The target is the putative mRNA interferase YoeB of Ferruginivarius sediminum, possibly represented here by a single domain.

Target sequence: MRRVEFSSVARRQLARVAKKRPELLSAVFESVADLRLDPFGGLNKPEPLRGSYQGYWSIRLNKKDRLVYTVADDSILVYSVEGHYNDH

The site centres on a helix that displays both hydrophobic and charged side chains, with strands and loops on its flanks. The binder is an antibody Fv, made of heavy-chain (HC) and light-chain (LC) variable domains.

Starting binder: VH: EVQLVESGGGLVQPGGSLRLSCAASGFTISSLKYHWVRQAPGKGLEWVAYINSYSDITSYADSVKGRFTISADTSKNTAYLQMNSLRAEDTAVYYCARRVVKYDFTVIRVDISLIYYWGQGTLVTVSS VL: DIQMTQSPSSLSASVGDRVTITCRASQSIRDYLAWYQQKPGKAPKLLIYSASILGSGVPSRFSGSRSGTDFTLTISSLQPEDFATYYCQQQYSAPRTFGQGTKVEIK

Predicted starting complex, target first:
């Protein structure tokens, strides 16, 4: 399985989420576990992003929040765990 | 102690409806992801449905699409399977299953341990 | 839908035997395959996930491997508690289809 790393953005978000949004924290780690098993498919229905986010992938955490990440041969970098990316 | 308890099974005539429940207890916070799997008497396992109640993602086997609806109530730690237009071939023991991810709140690097919990099942019999 | 062809449908074995069960996917599922054990009247129990990773608390006599779309569950030395029915399940895409099962019986 690929190892998972968090960007500095994601780490700051996790610190806030852990204090104020425990259900989202749980959803983030559940989703990270799924990405280690399958970062491109499965029941999470991941989608590739375009434009300024080219090379990133996204899965839905809830109505407002997305998990945004990239995939390398031996790792997954979680870029963001809170909020919605904009189409730029 | 972690438990999943299915309920709501019984005898129903073809075309009828039942609602199954899967009550989760002993889990800390997230009752986010549930599966329903069924097993007809003397037959193998068949995956039926999935829900992630936090993301509102659902998925169904073709054999039940349009007839079954999976839902969850996180405040009650309970998942549901609404079964409509029941047919004889829906006769089975219905299991709910949930995957648990263990992680530490104080550690940024996630060490993931996967544990699958299954209930003991509830019998649905569709017969005239 | 991805079809999972499991073989044999049943086998007879003695305590201490090496048992091999195979499962073939109708298309690539990478490593996204699980193995389950089920005893009569009981819910299934996870043995192996991601083709080769042991589930929590599963004895080391169980192992899984992949060669292309062919997957193998091996029990290196069969124990009395291992007489059960075994299922593979692909976890690559919905529907998460199961093999038809392999019943392992006492000889």
């Amino acid at each position: 399985m690929r190892r998972v790393e968090f960007s500095s953005v994601a780490r700051r978000q996790l610190a806030r989420v852990a204090k104020k949004r425990p259900e989202l924290l749980s959803a983030v780690f559940e989703s990270v576990a799924d990405l280690r098993l399958d970062p491109f498919g499965g029941l999470n229905k991941p989608e590739p992003l375009r434009g300024s986010y080219q090379g990133y992938w996204s899965i839905r955490l809830n109505k407002k929040d997305r998990l945004v990440y990239t995939v390398a041969d031996d790792s997954i970098l979680v870029y963001s765990v809170e909020g919605h990316y904009n189409d730029h | 102690e972690v438990q999943l308890v299915e309920s709501g099974g019984g005898l129903v005539q073809p075309g009828g409806s039942l609602r199954l429940s899967c009550a989760a207890s002993g889990f800390t916070i997230s009752s986010l992801k549930y599966h329903w799997v069924r097993q007809a008497p003397g037959k193998g396992l068949e995956w039926v449905a999935y829900i992630n109640s936090y993301s509102d993602i659902t998925s169904y086997a073709d054999s039940v699409k349009g007839r079954f609806t999976i839902s969850a109530d996180t405040s009650k730690n309970t998942a549901y399977l609404q079964m409509n237009s029941l047919r004889a071939e829906d006769t089975a023991v219905y299991y709910c299953a949930r995957r648990v991810v263990k992680y530490d709140f104080t550690v940024i690097r996630v060490d993931i341990s996967l544990i699958y919990y299954w209930g003991q099942g509830t019998l649905v019999t569709v017969s005239s | 839908d991805i079809q999972m062809t499991q073989s044999p449908s049943s086998l007879s074995a003695s305590v201490g035997d090496r048992v091999t069960i195979t499962c073939r996917a109708s298309q690539s599922i990478r490593d996204y395959l699980a193995w389950y054990q089920q005893k009569p009247g009981k819910a299934p129990k996870l043995l192996i996930y991601s083709a080769s990773i042991l589930g929590s608390g599963v004895p080391s006599r169980f192992s899984g491997s992949r060669s292309g779309t062919d997957f193998t569950l091996t029990i290196s030395s069969l124990q009395p508690e291992d007489f059960a029915t075994y299922y593979c399940q692909q976890q690559y895409s919905a529907p998460r289809t199961f093999g038809q099962g392999t019943k392992v019986e006492i000889k």

Binder residues always carry HC or LC, and unprefixed residues belong to the target. Numbering is sequential along each chain and follows no antibody scheme. Each mutant is built on and compared with the parent sequence, meaning the best design so far. All structures and binding effects are computed estimates that only experiment could confirm.

## Mutant 1

The swaps are HC I108->V + HC R109->Y + LC Y32->F. In CDR-H3, HC I108 grazes F6 and R11, and HC R109 has no lasting contact. In CDR-L1, LC Y32 lies against L37 and D38 and hydrogen-bonds to the L37 backbone.

Under these swaps, the predicted affinity moves upward, and the mutant becomes the parent sequence. LC F32 gives up the hydrogen bond but covers D34 as well as L37 and D38, while LC R30 and LC Y92 both gain contact with D38. Neither new HC residue steadily touches the target, so a better LC fit is a plausible cause, though no swap is tested alone.

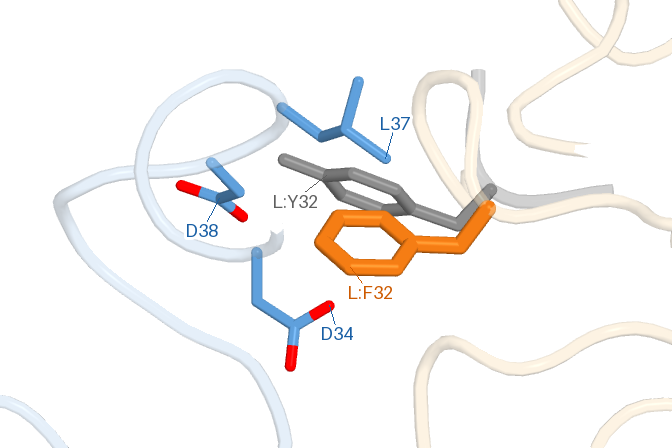
LC Y32->F, with the old binder laid onto the new pose, shows the old side chain in gray, the new in orange, and target D34, L37 and D38 in blue. These views use one predicted model apiece and draw its polar contacts as dashes; the text counts only contacts that most of the models share.

## Mutant 2

HC Y54->F + HC F105->I alters two aromatic residues. HC Y54, in CDR-H2, sits among E23, L24, A27, L61 and N62 and hydrogen-bonds to N62. HC F105, in CDR-H3, rests on F29.

Against the target, this form is predicted to perform worse than the parent sequence and is set aside. HC F54 keeps the ring contacts without the hydrogen bond, while HC I105 retains F29 and adds a backbone hydrogen bond to R11. The missing bond to N62 may be the cost, but the two swaps cannot be separated here.

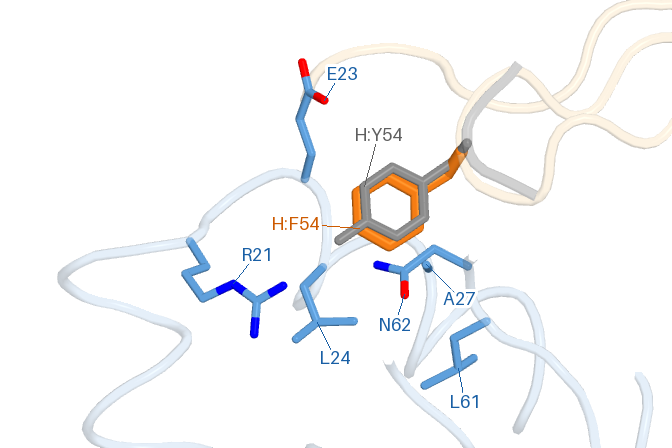
HC Y54->F is shown among target E23, L24, A27, L61 and N62.

## Mutant 3

HC Y54->F + HC I112->P pairs removal of the same hydroxyl with a CDR-H3 swap. HC I112 lies against V32 and A33 on the central helix.

Modelled binding after these swaps is far worse than that of the parent sequence, which stands. The binder cannot be placed reliably, so its new contacts are unknown. Proline restricts the backbone and lacks the reach of isoleucine, which may disturb how the loop meets the helix.

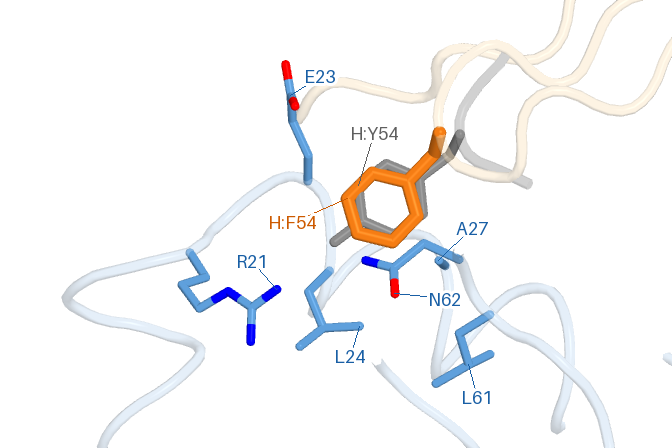
HC Y54->F appears beside target R21, E23, L24, A27, L61 and N62.

## Mutant 4

HC L32->V + LC D31->K changes the first CDR of each chain. HC L32 touches E23, and LC D31 only brushes L37.

Against the target, this variant is expected to perform far worse than the parent sequence and is dropped. No dependable model of the complex emerges, and the modest original contacts do not explain so large a loss. Either the beta-branched valine or the charge reversal might unsettle a loop.

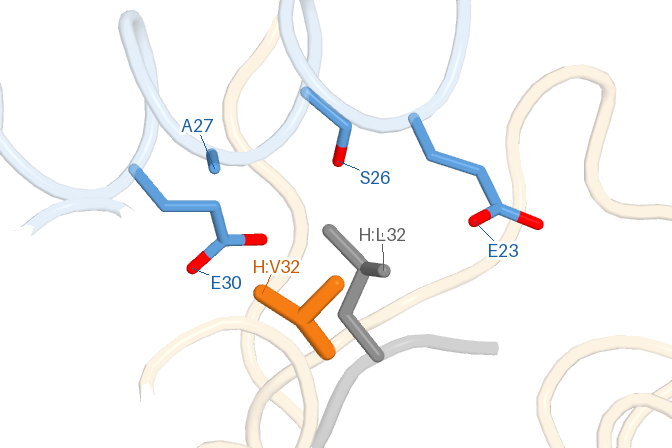
HC L32->V is shown with target E23, S26, A27 and E30.

## Mutant 5

The swaps are HC I29->S + HC F105->I. HC I29, in CDR-H1, makes glancing contact with S26, and HC F105 rests on F29.

If this pair is engineered into the binder, the target is predicted to find it a tighter partner, and both swaps are carried forward. HC S29 still only grazes S26. HC I105 touches F6 and F29 and forms a backbone hydrogen bond to R11. Further along the loop, HC Y109 settles against R3 and E5, and HC V110 pairs backbone to backbone with V4.

This docking of CDR-H3 along a target strand probably underlies the gain. HC I105 was also present in mutant 2, so it does not guarantee improvement, and HC S29 may contribute indirectly.

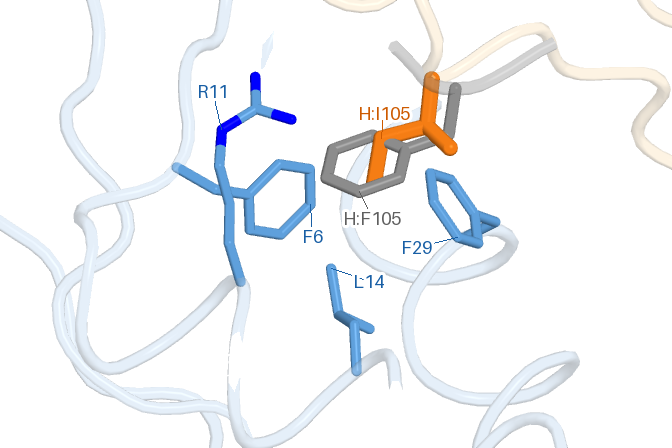
HC F105->I is shown with target F6, R11, L14 and F29.

## Mutant 6

In HC Y54->F + HC L114->E, the first swap again concerns the tyrosine bonded to N62. The second replaces a CDR-H3 leucine that scarcely reaches A33.

This variant is computed to bind the target more strongly than the parent sequence and replaces it. HC E114 forms a salt bridge with R36, despite lying near the like charge of D34. HC V107 gains a backbone hydrogen bond to R11, and HC R99 bonds to the E30 backbone. HC F54 keeps its packing but loses the bond to N62. Since that swap also occurs in mutants that fared worse, the salt bridge is the likelier source of the gain.

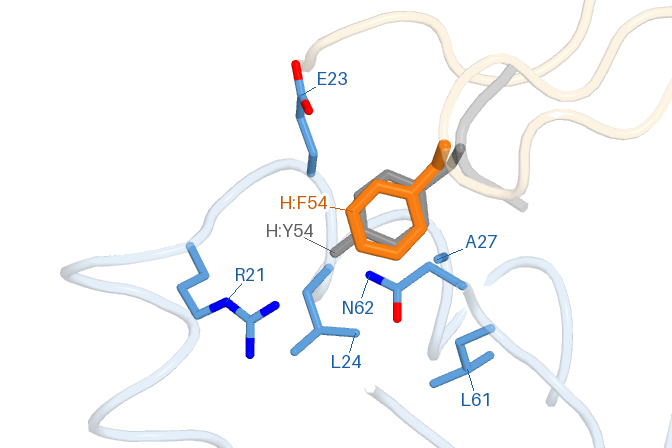
HC Y54->F is drawn against target E23, L24, A27, L61 and N62.

## Mutant 7

The swaps are HC I57->D + HC I112->P. HC I57, in CDR-H2, brushes R60, while HC I112 now contacts V32, A33 and R36.

Under this pair, the predicted affinity moves sharply downward, and neither swap is kept. HC D57 forms a salt bridge with R60, but HC P112 touches M1 and R36, leaving V32 and A33. HC K33 also loses E30, and HC V101 loses F29. The new ion pair apparently cannot make up for a poorer fit along the helix.

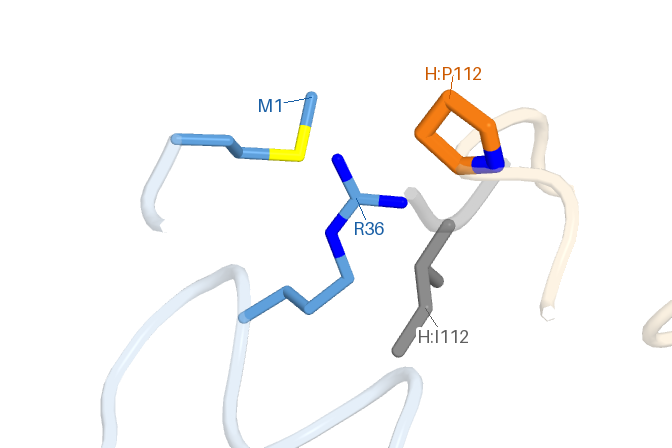
HC I112->P is shown near target M1 and R36, with the old binder laid onto the new pose.

## Mutant 8

LC S50->A + LC Q91->K + LC Y92->M alters CDR-L2 and CDR-L3. LC S50 touches L37, and LC Q91 grazes L43. LC Y92 spreads over D38, G41 and G42, with hydrogen bonds to D38 and the backbones of G42 and L43.

Against the target, this form is modelled to perform worse than the parent sequence and is not retained. LC A50 and LC K91 keep the earlier contacts, but LC M92 touches only G42. Methionine has neither a flat ring to lay over the glycines nor a hydroxyl, which makes that swap the leading suspect.

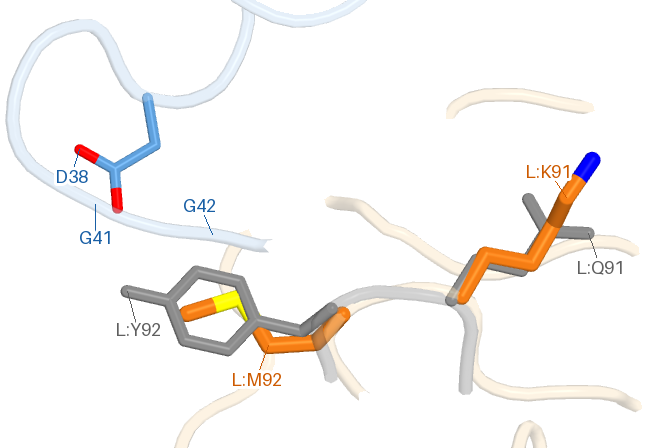
LC Y92->M + LC Q91->K is shown with target D38, G41 and G42.

## Mutant 9

HC I112->P + LC Q91->L replaces the isoleucine lying on V32, A33 and R36, along with the glutamine at the edge of L43.

Predicted binding after these swaps is far worse than that of the parent sequence, which remains in place. The complex is too uncertain for its contacts to be read. The proline shared with mutants 3 and 7 is a likely cause, although LC L91 may add to the loss.

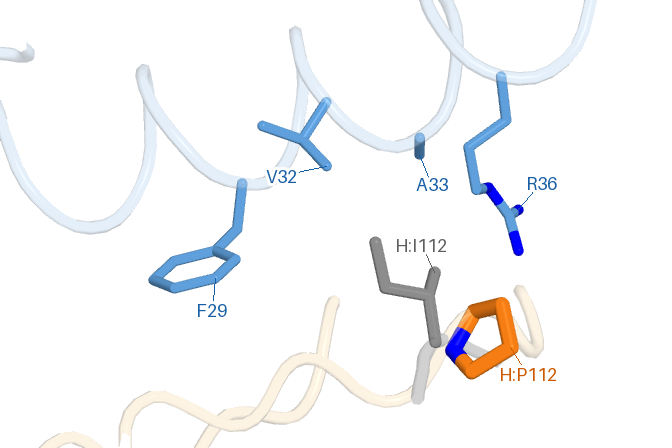
HC I112->P is shown with target F29, V32, A33 and R36, with the mutant laid onto the pose of the parent sequence.

## Mutant 10

HC Y103->I + HC I112->L changes two CDR-H3 residues facing the helix. HC Y103 covers L25 and F29, and HC I112 covers V32, A33 and R36.

Against the target, this variant is predicted to perform far worse than the parent sequence and is discarded. It yields no trustworthy binding geometry. Both replacements are hydrophobic, which suggests that side-chain shape matters here, though either swap could be responsible.

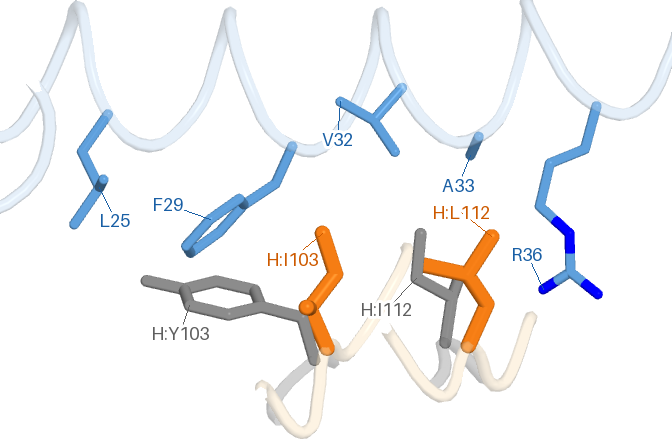
HC I112->L + HC Y103->I appears with target L25, F29, V32, A33 and R36.

## Mutant 11

HC D111->S + LC P95->A alters the third CDR of each chain. Neither original residue has a persistent contact with the target.

If these swaps are built into the binder, the target is expected to find it an essentially unchanged partner, and the parent sequence stays. Neither new residue engages the target, which probably explains the tolerance.

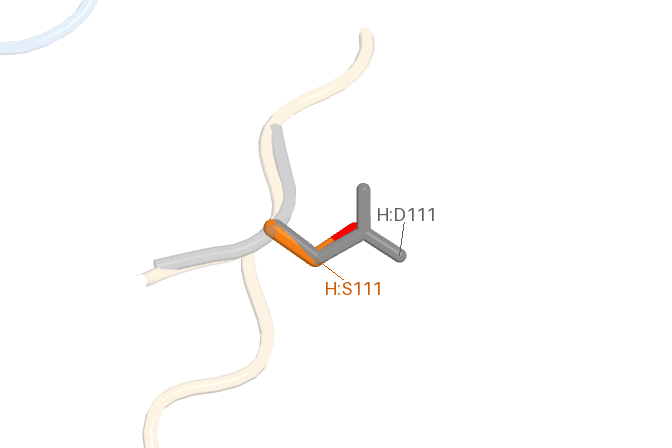
HC D111->S is shown with no target residue close enough to draw.

## Mutant 12

HC R99->Y + HC I105->L + HC V108->P falls entirely within CDR-H3. HC R99 forms a salt bridge with D34 and a hydrogen bond to the E30 backbone. HC I105 touches F29 and has a backbone hydrogen bond to R11, and HC V108 meets E5.

This variant is computed to bind far less strongly than the parent sequence and is set aside. HC Y99 merely grazes E30, HC L105 keeps only F29, and HC P108 skims V4 and E5. Backbone bonds from HC V107 to R11 and from LC Y92 to L43 also vanish. Lost charge pairing and a distorted loop may both contribute.

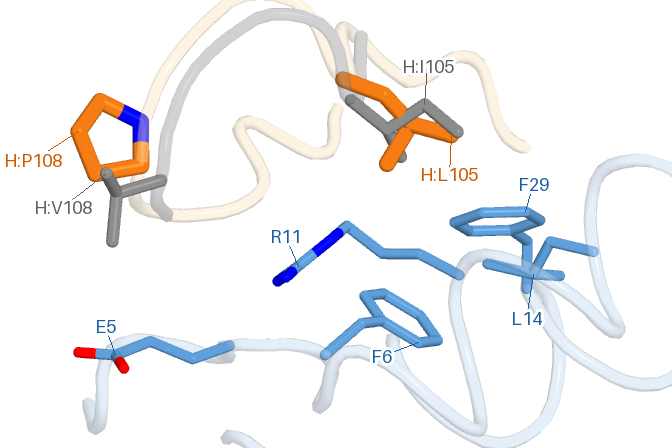
HC I105->L + HC V108->P is shown with target E5, F6, R11, L14 and F29.

## Mutant 13

HC D111->S + HC I112->P changes adjacent residues. HC D111 has no stable target partner, whereas HC I112 lies on V32, A33 and R36.

Under these swaps, the modelled affinity moves steeply downward, and the parent sequence is retained. The binder shifts, with HC P112 touching M1 and R36 and HC S111 brushing A33 and R36. Contacts appear at D34, L43 and R60, but HC I105 and HC V107 lose their bonds to R11. Because the serine was tolerated in mutant 11, the proline is the probable cause.

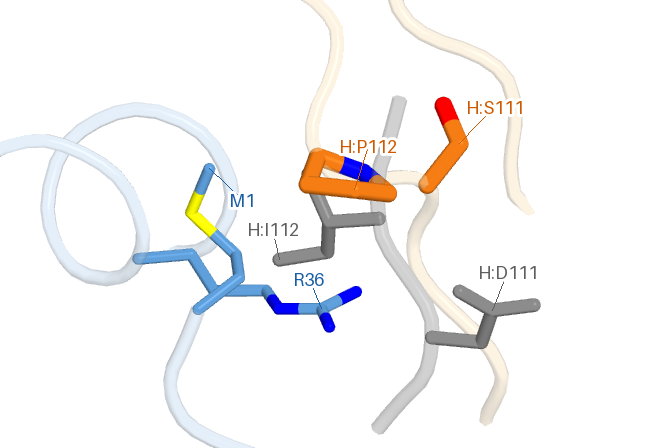
HC I112->P + HC D111->S is shown near target M1 and R36, with the old binder laid onto the new pose.

## Mutant 14

The swaps are HC V101->I + LC F32->A. HC V101, in CDR-H3, sits against F29, E30 and A33, and the ring of LC F32 spans D34, L37 and D38.

Against the target, this form is predicted to perform far worse than the parent sequence and is dropped. HC I101 keeps the same partners, but LC A32 reaches only L37, and LC R30 loses its packing and salt bridge with D38. Removal of the ring best fits these changes, although crowding by the isoleucine cannot be excluded.

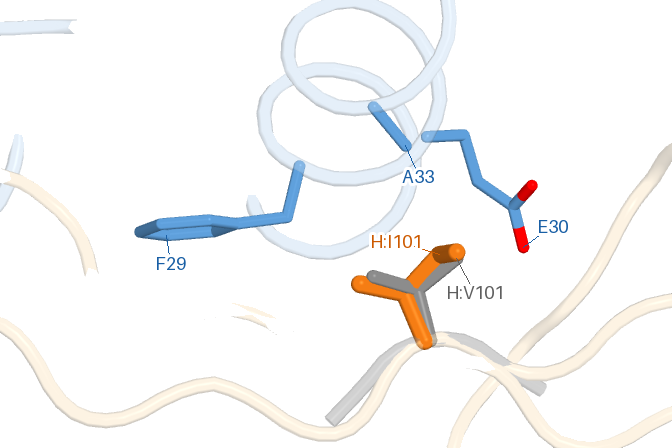
HC V101->I is shown against target F29, E30 and A33.

## Mutant 15

HC V108->L + LC Q91->L introduces two leucines. In the parent sequence, HC V108 rests on E5, and LC Q91 lightly touches L43.

Expected binding after these swaps is far worse than that of the parent sequence, so neither is kept. The binder shifts as HC L108 meets F6 and R11 and LC L91 grazes L37. Despite new contacts elsewhere, HC I105 and HC V107 lose their bonds to R11, and HC V101 leaves F29. The larger HC side chain may displace the loop, but LC L91, also present in mutant 9, is suspect too.

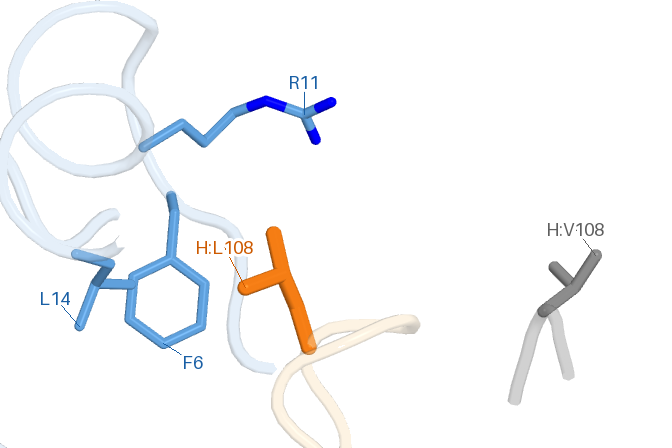
HC V108->L is shown with target F6, R11 and L14, with the old binder laid onto the new pose.

## Mutant 16

The swaps are HC F54->G + HC V107->L. HC F54 nestles among E23, L24, A27, L61 and N62, while HC V107 makes a backbone hydrogen bond to R11.

Against the target, this variant is modelled to perform far worse than the parent sequence and is discarded. No bound arrangement is predicted with confidence. Leucine could in principle keep a backbone bond, whereas glycine cannot fill the space of a ring, so the glycine seems the greater liability.

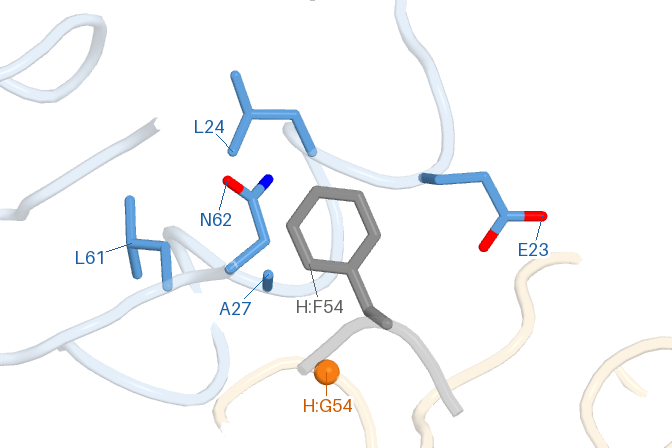
HC F54->G is shown among target E23, L24, A27, L61 and N62.

## Mutant 17

HC V108->A + HC Y109->T alters the segment alongside the target strand. HC V108 contacts E5, and HC Y109 lies across R3 and E5.

If this pair is engineered into the binder, the target is predicted to find it a looser partner, and the parent sequence stands. HC A108 only skims V4 and E5, and HC T109 just reaches V4. The backbone hydrogen bonds to R11 and V4 disappear, suggesting that the larger side chains help hold the neighbouring backbone in register.

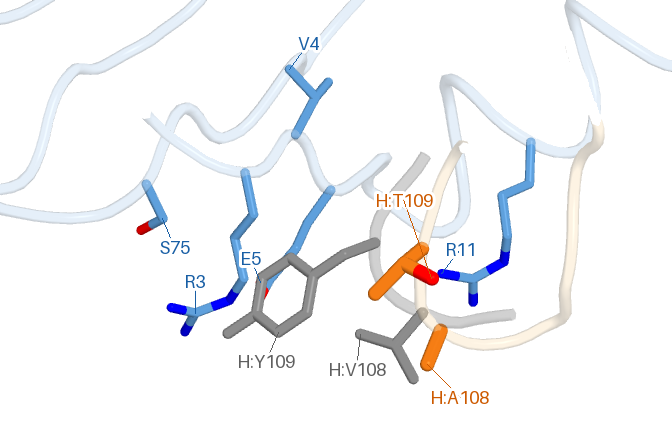
HC Y109->T + HC V108->A is shown with target R3, V4, E5, R11 and S75.

## The resulting binder

The best design is mutant 6, predicted to bind far better than the starting binder, with a confidently modelled interface. It carries HC I29->S + HC Y54->F + HC F105->I + HC I108->V + HC R109->Y + HC L114->E + LC Y32->F.

Final sequence: VH: EVQLVESGGGLVQPGGSLRLSCAASGFTSSSLKYHWVRQAPGKGLEWVAYINSFSDITSYADSVKGRFTISADTSKNTAYLQMNSLRAEDTAVYYCARRVVKYDITVVYVDISEIYYWGQGTLVTVSS VL: DIQMTQSPSSLSASVGDRVTITCRASQSIRDFLAWYQQKPGKAPKLLIYSASILGSGVPSRFSGSRSGTDFTLTISSLQPEDFATYYCQQQYSAPRTFGQGTKVEIK

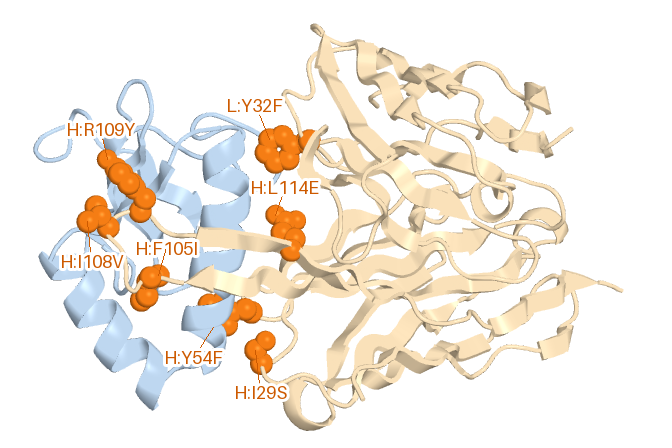
The whole final complex shows the target in pale blue and the binder in pale orange, with side chains that differ from the start as orange spheres.

Because every mutant combines swaps, preferences at single positions remain inferences. Along the central helix, the predictions favor closely fitted nonpolar surfaces, with HC V101, HC Y103 and HC I112 covering L25, F29, V32 and A33. Complementary charges border this patch, pairing HC R99 with D34, HC E114 with R36 and LC R30 with D38.

They also favor aromatic rings at both ends of the helix: HC F54 near L24, A27 and L61, LC F32 on L37 and D38, and LC Y92 over G41 and G42. On the flank, HC I105, HC V108 and HC Y109 appear to support a loop whose backbone bonds to R11 and V4.

The clearest thing to avoid is proline in place of HC I112, which accompanies a large predicted loss whenever it appears. The predictions also disfavor combinations that strip the rings from HC F54, HC Y103, HC Y109, LC F32 or LC Y92, remove the charge of HC R99, or pull CDR-H3 away from its backbone hydrogen bonds, even when new contacts form elsewhere.